The target was the competence protein ComFB from Spirochaetota.

Target sequence: MNEIKNEVEEVVFQELEKKLNAISDEDICKCKDCVRDMACYALNQIRPRYTVSLLGSLYTRAETDTLINDIQDIVGKAIEKISQNPLHNKS

Starting minibinder sequence: QNILNHASIFMKLSKKEAKLGLKLLKKHVKYKIKMVKKYGAPRSERLHYIKIVKIIVNILIKNNPKDKKFVRRALRVYRRLKRALQ

Predicted structure:
Amino acid sequence: MNEIKNEVEEVVFQELEKKLNAISDEDICKCKDCVRDMACYALNQIRPRYTVSLLGSLYTRAETDTLINDIQDIVGKAIEKISQNPLHNKS
Amino acid sequence: QNILNHASIFMKLSKKEAKLGLKLLKKHVKYKIKMVKKYGAPRSERLHYIKIVKIIVNILIKNNPKDKKFVRRALRVYRRLKRALQ
């Protein structure tokens, strides 16, 4: 089976991890479901970039890196959105 | 203030993958220079391509930074591209 990689996923996961590690566990829910919701929310705001080759992956990753500030902003908004309105919880 | 560096560490490559990546990049850069010289390209497109290749070279070097021969070869690909298309 051909392996298809969305290069945006790895960037989003790493940026999400960085931002969550900067927030106290007492201030935000970091359960598996909430973190997955944050990742999905962020990924749905970013055009996917699929590749199947090493050169394609390198090129696509480099293009994704030129948008890193936009990705960081989207990830921040995803954390805010899910934390204010947890999809699995009611307040 | 080079924000490209922290994003480039997200793409871990084995030694084999880094060497293959450089070989493929070099081939692609040679072809791109040939096509731009034959058909032309707007300055903005040439500069964007040069920027992308710079980022790729940084990714490759970061995965194999102690191999000085590899680092020199990777930097040479970028410098030759800049000279040819800038």

Every structure described here was predicted, and all statements about binding were inferred from those models rather than measured.

## Round 1: M11D/G21V/I59Q

The triple mutation M11D/G21V/I59Q was predicted to diminish binding greatly relative to the starting design, which remained the running best. Binder Met11, in a loop, had rested against target Ser57, Leu58 and Arg61. Binder Gly21 in helix 1 had grazed target Leu54 and Leu58, and Ile59 in helix 2 had grazed target Leu58 and Arg61. The variant could not be placed reliably, so its contacts were unknown. Polar groups beside a leucine, or added bulk in place of glycine, may have been responsible, but the effects could not be separated.

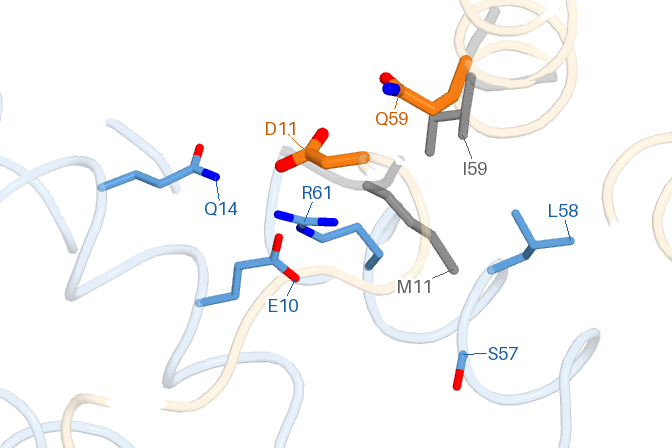
M11D and I59Q overlaid on the earlier pose near target Ser57, Leu58 and Arg61, with old side chains in gray, new ones in orange and target residues in blue. These views use one predicted model apiece and draw its polar contacts as dashes; the description keeps to bonds found in a majority of the models.

## Round 2: L20V/L25D/I52Q

With L20V/L25D/I52Q, predicted affinity decreased sharply, and the starting design was retained. In binder helix 1, Leu20 had packed against target Leu54, while Leu25 had brushed target Leu55. Ile52 in helix 2 had sat against target Tyr59, Ala62 and Glu63. No dependable pose emerged for the variant. Each mutation shortened a hydrophobic side chain or made it polar, so poorer coverage of the target's nonpolar surface was a plausible cause.

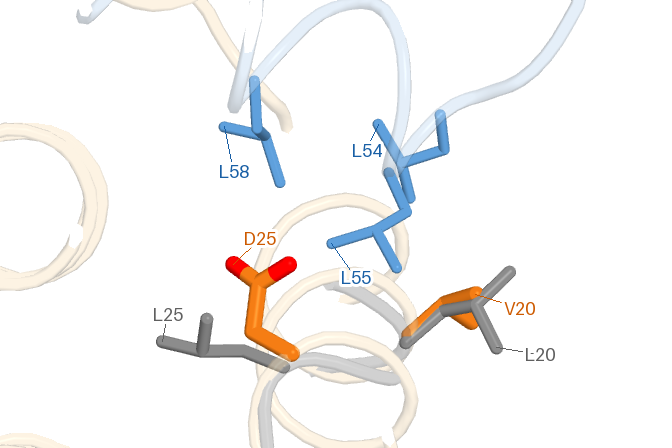
L25D and L20V superimposed on the earlier pose, beside target Leu54, Leu55 and Leu58.

## Round 3: L20K

The single mutation L20K had a strongly negative predicted effect and was discarded. The original helix 1 leucine had met target Leu54, whereas the lysine variant had no trustworthy placement. Lysine has a long aliphatic stem, but its charged tip is costly to remove from water. The result suggested that this position needed a nonpolar partner for the target leucine.

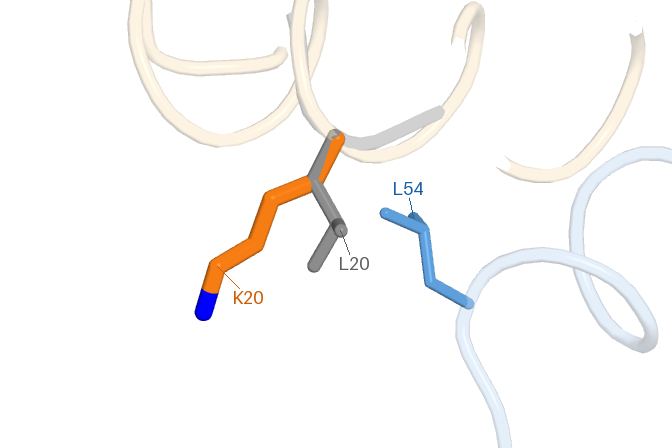
L20K laid onto the earlier pose, next to target Leu54.

## Round 4: M11T

M11T produced a far poorer predicted binder, leaving the running best unchanged. The loop methionine had lain across target Ser57, Leu58 and Arg61, and with threonine the binding arrangement became uncertain. Threonine is short, polar and branched near the backbone, and it probably could not reach the surface that the flexible methionine had covered.

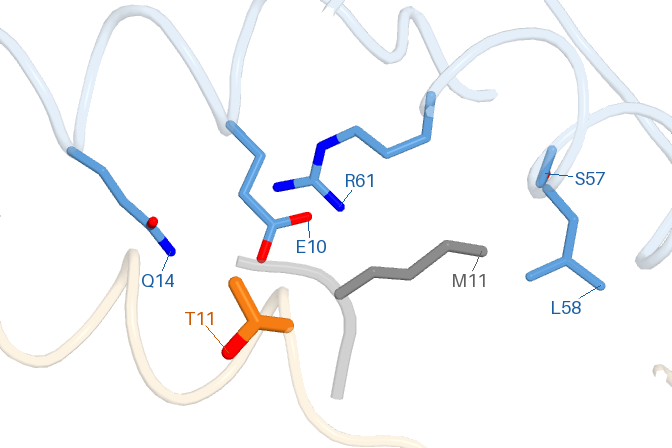
M11T overlaid on the earlier pose, with target Glu10, Gln14, Ser57, Leu58 and Arg61.

## Round 5: M11D/L24W/I52Y

The combination M11D/L24W/I52Y was expected to hurt binding severely and was not kept. Besides removing the loop methionine, it put large aromatic rings at binder Leu24, which had contacted target Leu54 and Leu55 from helix 1, and at binder Ile52, which had contacted target Tyr59, Ala62 and Glu63. The variant's pose was unreliable. The rings may have crowded the interface, although round 4 suggested that losing Met11 could have been enough.

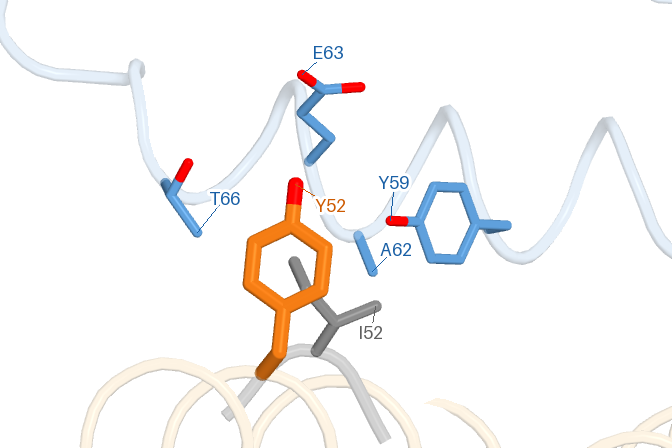
I52Y shown with target Tyr59, Ala62, Glu63 and Thr66.

## Round 6: L4F/M11L/I55M

For L4F/M11L/I55M the predicted effect was negative, so the starting design stayed in place. Binder Leu4, in the loop, had made no consistent contact, and Ile55 in helix 2 had leaned on target Ala62. The new contacts could not be assigned with confidence. The loss was smaller than in variants carrying Asp11 or Thr11, perhaps because leucine preserved some hydrophobic contact with target Leu58, but M11L was not examined alone.

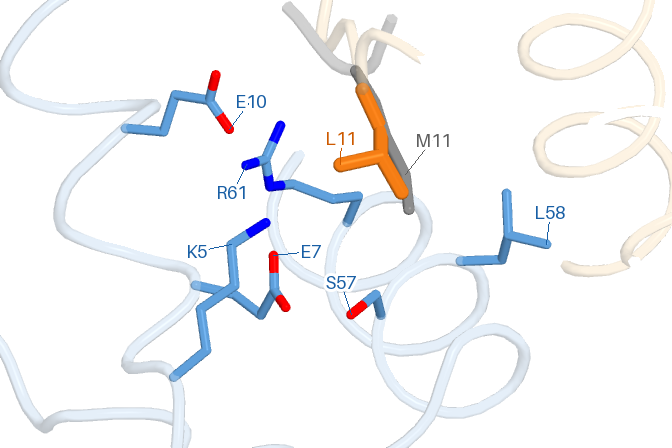
M11L shown among target residues including Ser57, Leu58 and Arg61.

## Round 7: I55M

On its own, I55M decreased predicted affinity and was also set aside. The isoleucine had packed against target Ala62, while the methionine variant lacked a well-defined pose. A compact, branched side chain may fit against the small alanine better than a longer, more mobile one. This mutation could therefore have accounted for much of the loss in round 6.

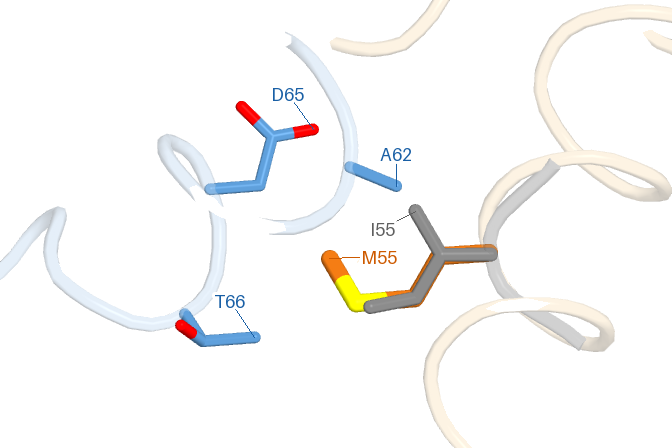
I55M beside target Ala62, Asp65 and Thr66.

## Round 8: H6S/H48Y/N58A

H6S/H48Y/N58A was predicted to boost binding, and this variant became the running best. In binder helix 2, His48 had only skimmed target Glu63, whereas Tyr48 formed a hydrogen bond with it, a role well suited to a phenolic hydroxyl. Ser6 in the loop lightly touched target Asp65, where His6 had had no regular partner. Binder position 58 made no steady contact before or after.

The pose also shifted. Binder Ser8 gained a backbone hydrogen bond to target Asp65 and contact with target Ile68, and binder Ile9 settled against target Val11. Closer engagement of the loop may have explained the gain, but no individual mutation could be credited.

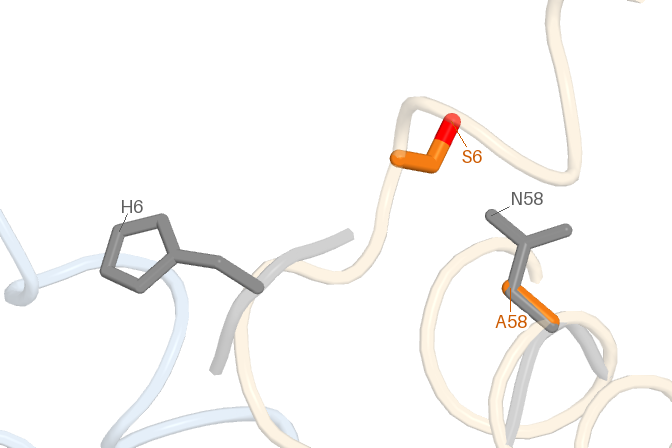
H6S and N58A, with the old binder laid onto the new pose and no target residue near enough to be drawn.

## Round 9: S8K/Y48H/Y49F

S8K/Y48H/Y49F left predicted affinity essentially unchanged and was not carried forward. Binder Lys8 kept the backbone hydrogen bond to target Asp65 but lost contact with target Ile68. In helix 2, His48 gave up the hydrogen bond to target Glu63, and Phe49 lay against target Tyr59 as the tyrosine had. Unless the mutations offset one another, the Glu63 bond was probably not the main source of the previous gain.

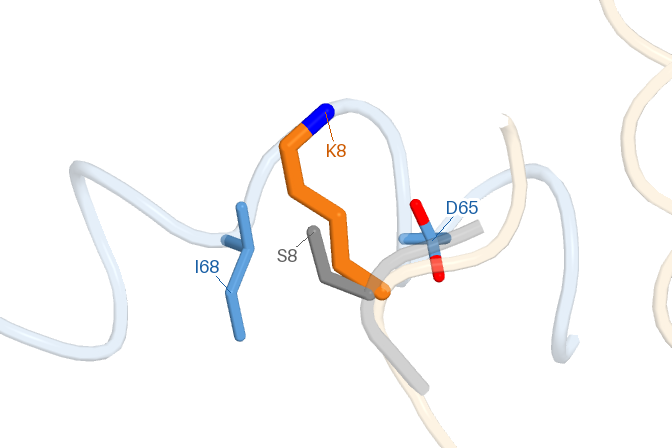
S8K next to target Asp65 and Ile68.

## Round 10: A7F/I9V/F10L

The loop mutations A7F/I9V/F10L had a roughly neutral predicted effect, and the running best stood. Binder Phe7 pressed against target Asp65, which alanine had only grazed. Val9 retained isoleucine's contacts with target Val11, Arg61 and Asp65, including the backbone hydrogen bond to Asp65, while exchanging Thr64 for Ile68. Binder Leu10 kept a backbone hydrogen bond to target Gln14 and added one to Arg61. Contacts elsewhere were both gained and lost. The loop seemed to tolerate nonpolar replacements that preserved its backbone interactions.

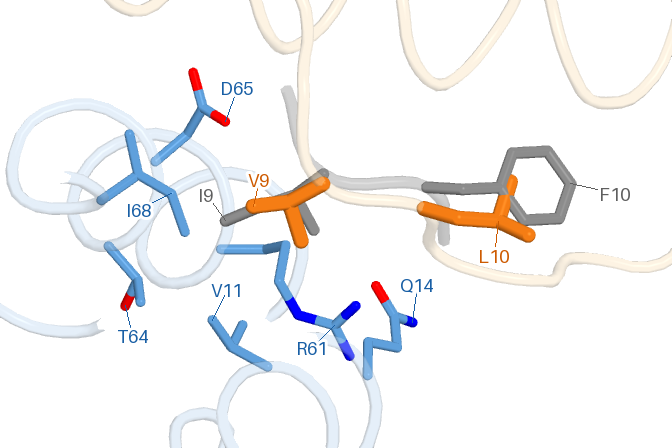
I9V and F10L with target Val11, Gln14, Arg61, Thr64, Asp65 and Ile68.

## Round 11: E17L/L20I/L60V

E17L/L20I/L60V gave a much poorer predicted binder and was dropped. In binder helix 1, Glu17 had brushed target Leu54 and Leu20 had packed against it, while Leu60 in helix 2 had met target Leu58. No reliable arrangement was found for the variant. Although L20I and L60V look conservative, both introduce branching near the backbone, which alters shape and is less favorable in a helix. Hydrophobicity alone may thus have been insufficient, though E17L could also have contributed.

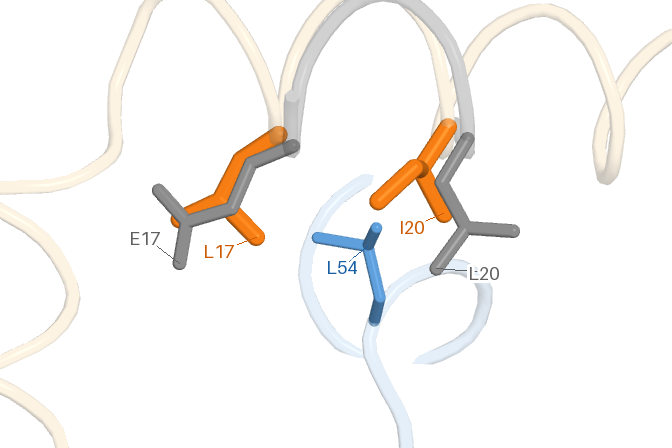
E17L and L20I superimposed on the earlier pose, near target Leu54.

## Round 12: F10P

F10P was expected neither to help nor to hurt appreciably, and the running best was retained. The backbone hydrogen bond at this loop position moved from target Gln14 to Arg61. Binder Ser8 gained a hydrogen bond to target Asp65 but left Ile68, and binder Ile9 lost its packing against target Arg61. The aromatic ring appeared dispensable, consistent with a position that acted mainly through its backbone.

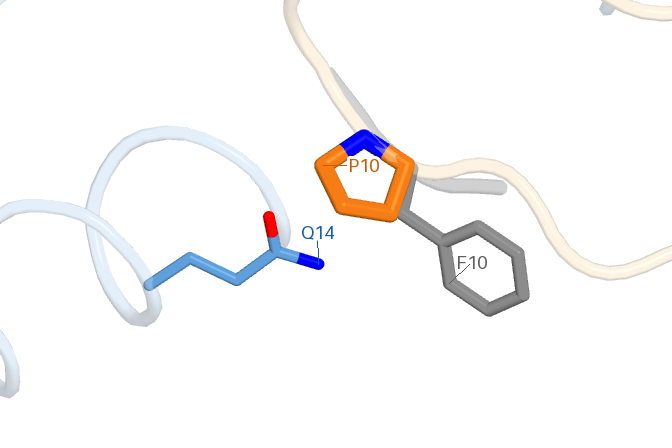
F10P beside target Gln14.

## Round 13: S8L

Predicted affinity held about level with S8L, which was not adopted in this round. Like serine, the loop leucine made a backbone hydrogen bond to target Asp65, but it packed against Asp65 in place of target Ile68. Serine, lysine and leucine had all supported this bond, suggesting that side-chain identity mattered little here.

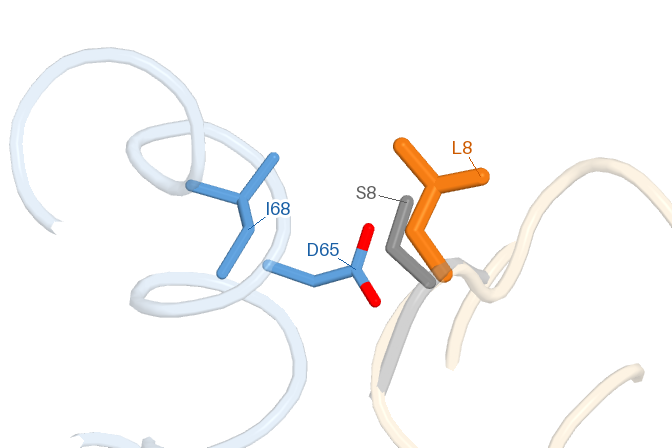
S8L with target Asp65 and Ile68.

## Round 14: H28D

H28D increased predicted affinity and was incorporated into the running best. His28, in binder helix 1, had rested against target Leu55. Aspartate kept that contact, and it also packed against target Tyr59 and formed a hydrogen bond with it. Binder Tyr49 gained a hydrogen bond to the same tyrosine. A carboxylate is a good acceptor for a tyrosine hydroxyl, and this network apparently outweighed the loss of binder Tyr48's bond to target Glu63 and binder Lys51's contact with target Thr66.

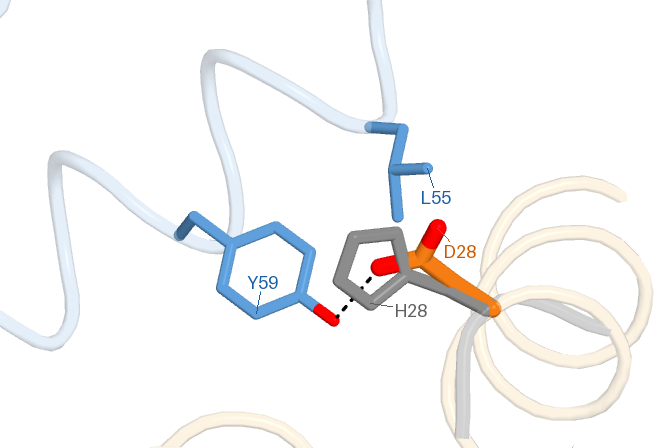
H28D next to target Leu55 and Tyr59.

## Round 15: Y48F

Y48F made little difference to predicted binding, so tyrosine was kept. By this stage binder Tyr48 in helix 2 only skimmed target Glu63 and Thr66, and phenylalanine skimmed Thr66 alone. With the hydrogen bond already gone, removing the hydroxyl presumably cost little, in agreement with round 9.

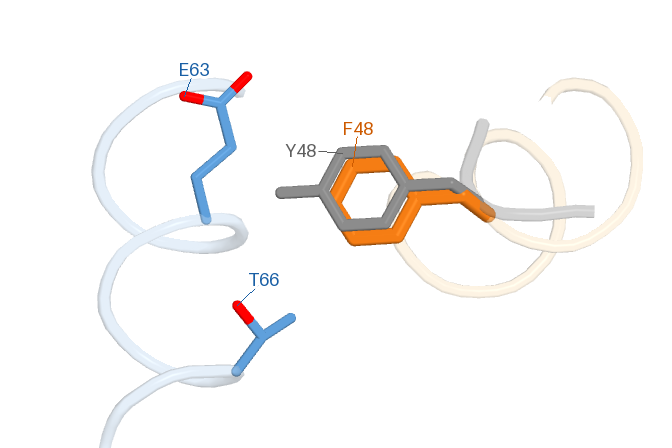
Y48F near target Glu63 and Thr66.

## Round 16: S8L/F10P/V36A

The predicted effect of S8L/F10P/V36A was positive, and all three mutations entered the running best. Binder Leu8 again exchanged packing against target Ile68 for Asp65 while keeping its backbone hydrogen bond. Pro10 preserved the backbone bonds to target Gln14 and Arg61 that Phe10 was by then making. Position 36 in helix 1 had no consistent target contact with either side chain, and binder Ile9 and Ile59 both lost packing against target Arg61.

These contacts did not explain the gain. Proline may have stiffened the loop and alanine may have favored the helix, but S8L and F10P had each been neutral in an earlier background, and V36A was never isolated.

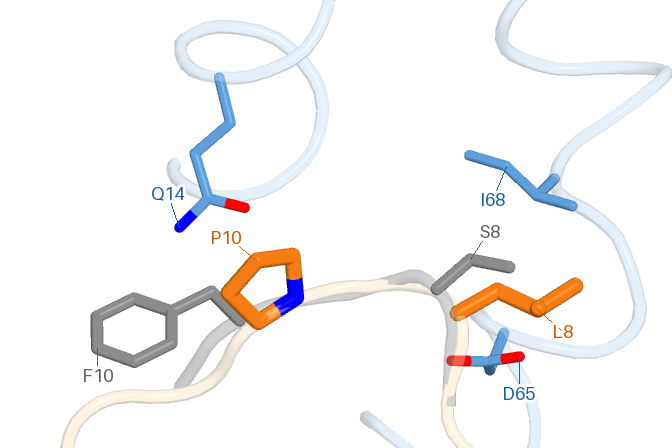
S8L and F10P with target Gln14, Asp65 and Ile68.

## Round 17: I3K/I9S/Y49F

I3K/I9S/Y49F was predicted to diminish binding and was rejected. Binder Ile9 had nestled among target Val11, Thr64, Asp65 and Ile68, with a backbone hydrogen bond to Asp65. Serine made only a backbone bond to target Arg61, and neighboring binder Leu8 lost its own bond to Asp65. Phe49 still lay against target Tyr59, now joined by binder Leu25, but could not hydrogen-bond to it. Loop position 3 had no steady contact in either form. Loss of the nonpolar loop anchor, the Tyr49 hydroxyl or both was the likely cause.

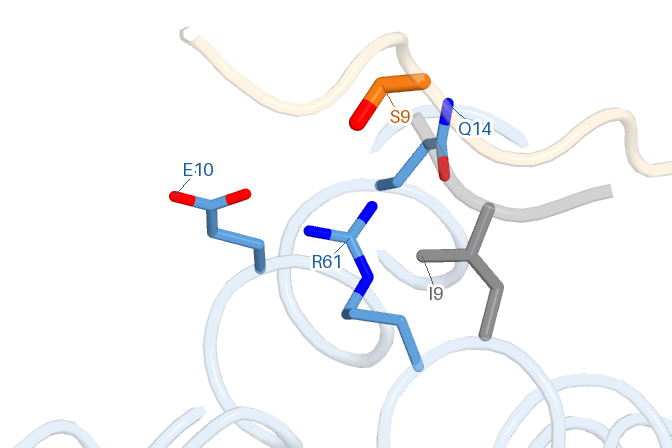
I9S, with the old binder laid onto the new pose, near target Glu10, Gln14 and Arg61.

## What the predictions favored

The best design overall came from round 16 and carried H6S/S8L/F10P/H28D/V36A/H48Y/N58A. It was a far better predicted binder than the starting design, and its interface was modelled with confidence.

Final sequence: QNILNSALIPMKLSKKEAKLGLKLLKKDVKYKIKMAKKYGAPRSERLYYIKIVKIIVAILIKNNPKDKKFVRRALRVYRRLKRALQ

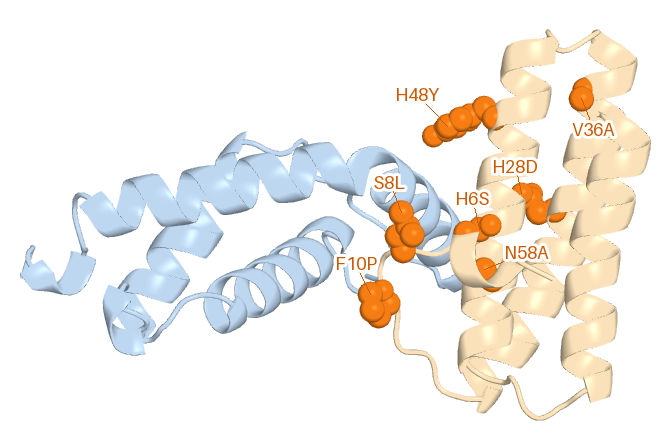
The whole final complex, with the target in pale blue, the binder in pale orange and side chains that differ from the start as orange spheres.

The predictions favored a closely fitted nonpolar face against the target's helical stretch from Leu54 to Ala62. Binder Leu20 and Leu24 covered target Leu54 and Leu55, while binder Ile52, Ile55, Ile56 and Leu60 together covered target Leu58, Tyr59 and Ala62. The long side chain of binder Met11 spanned target Ser57, Leu58 and Arg61. Polar groups suited this face where they had a partner, as binder Asp28 and Tyr49 did in target Tyr59.

In the binder loop, the models favored backbone hydrogen bonds from positions 8 to 10 to target Asp65, Gln14 and Arg61, with a branched nonpolar residue at position 9 facing target Val11. Binder positions 8, 10 and 48 accepted varied side chains. The clearest changes to avoid were a short polar residue at position 11, lysine at 20 and methionine at 55. Combined mutations also argued, less directly, against polar residues at binder positions 9 and 52, and against changing the size or branching of the helical residues that covered the target's leucines.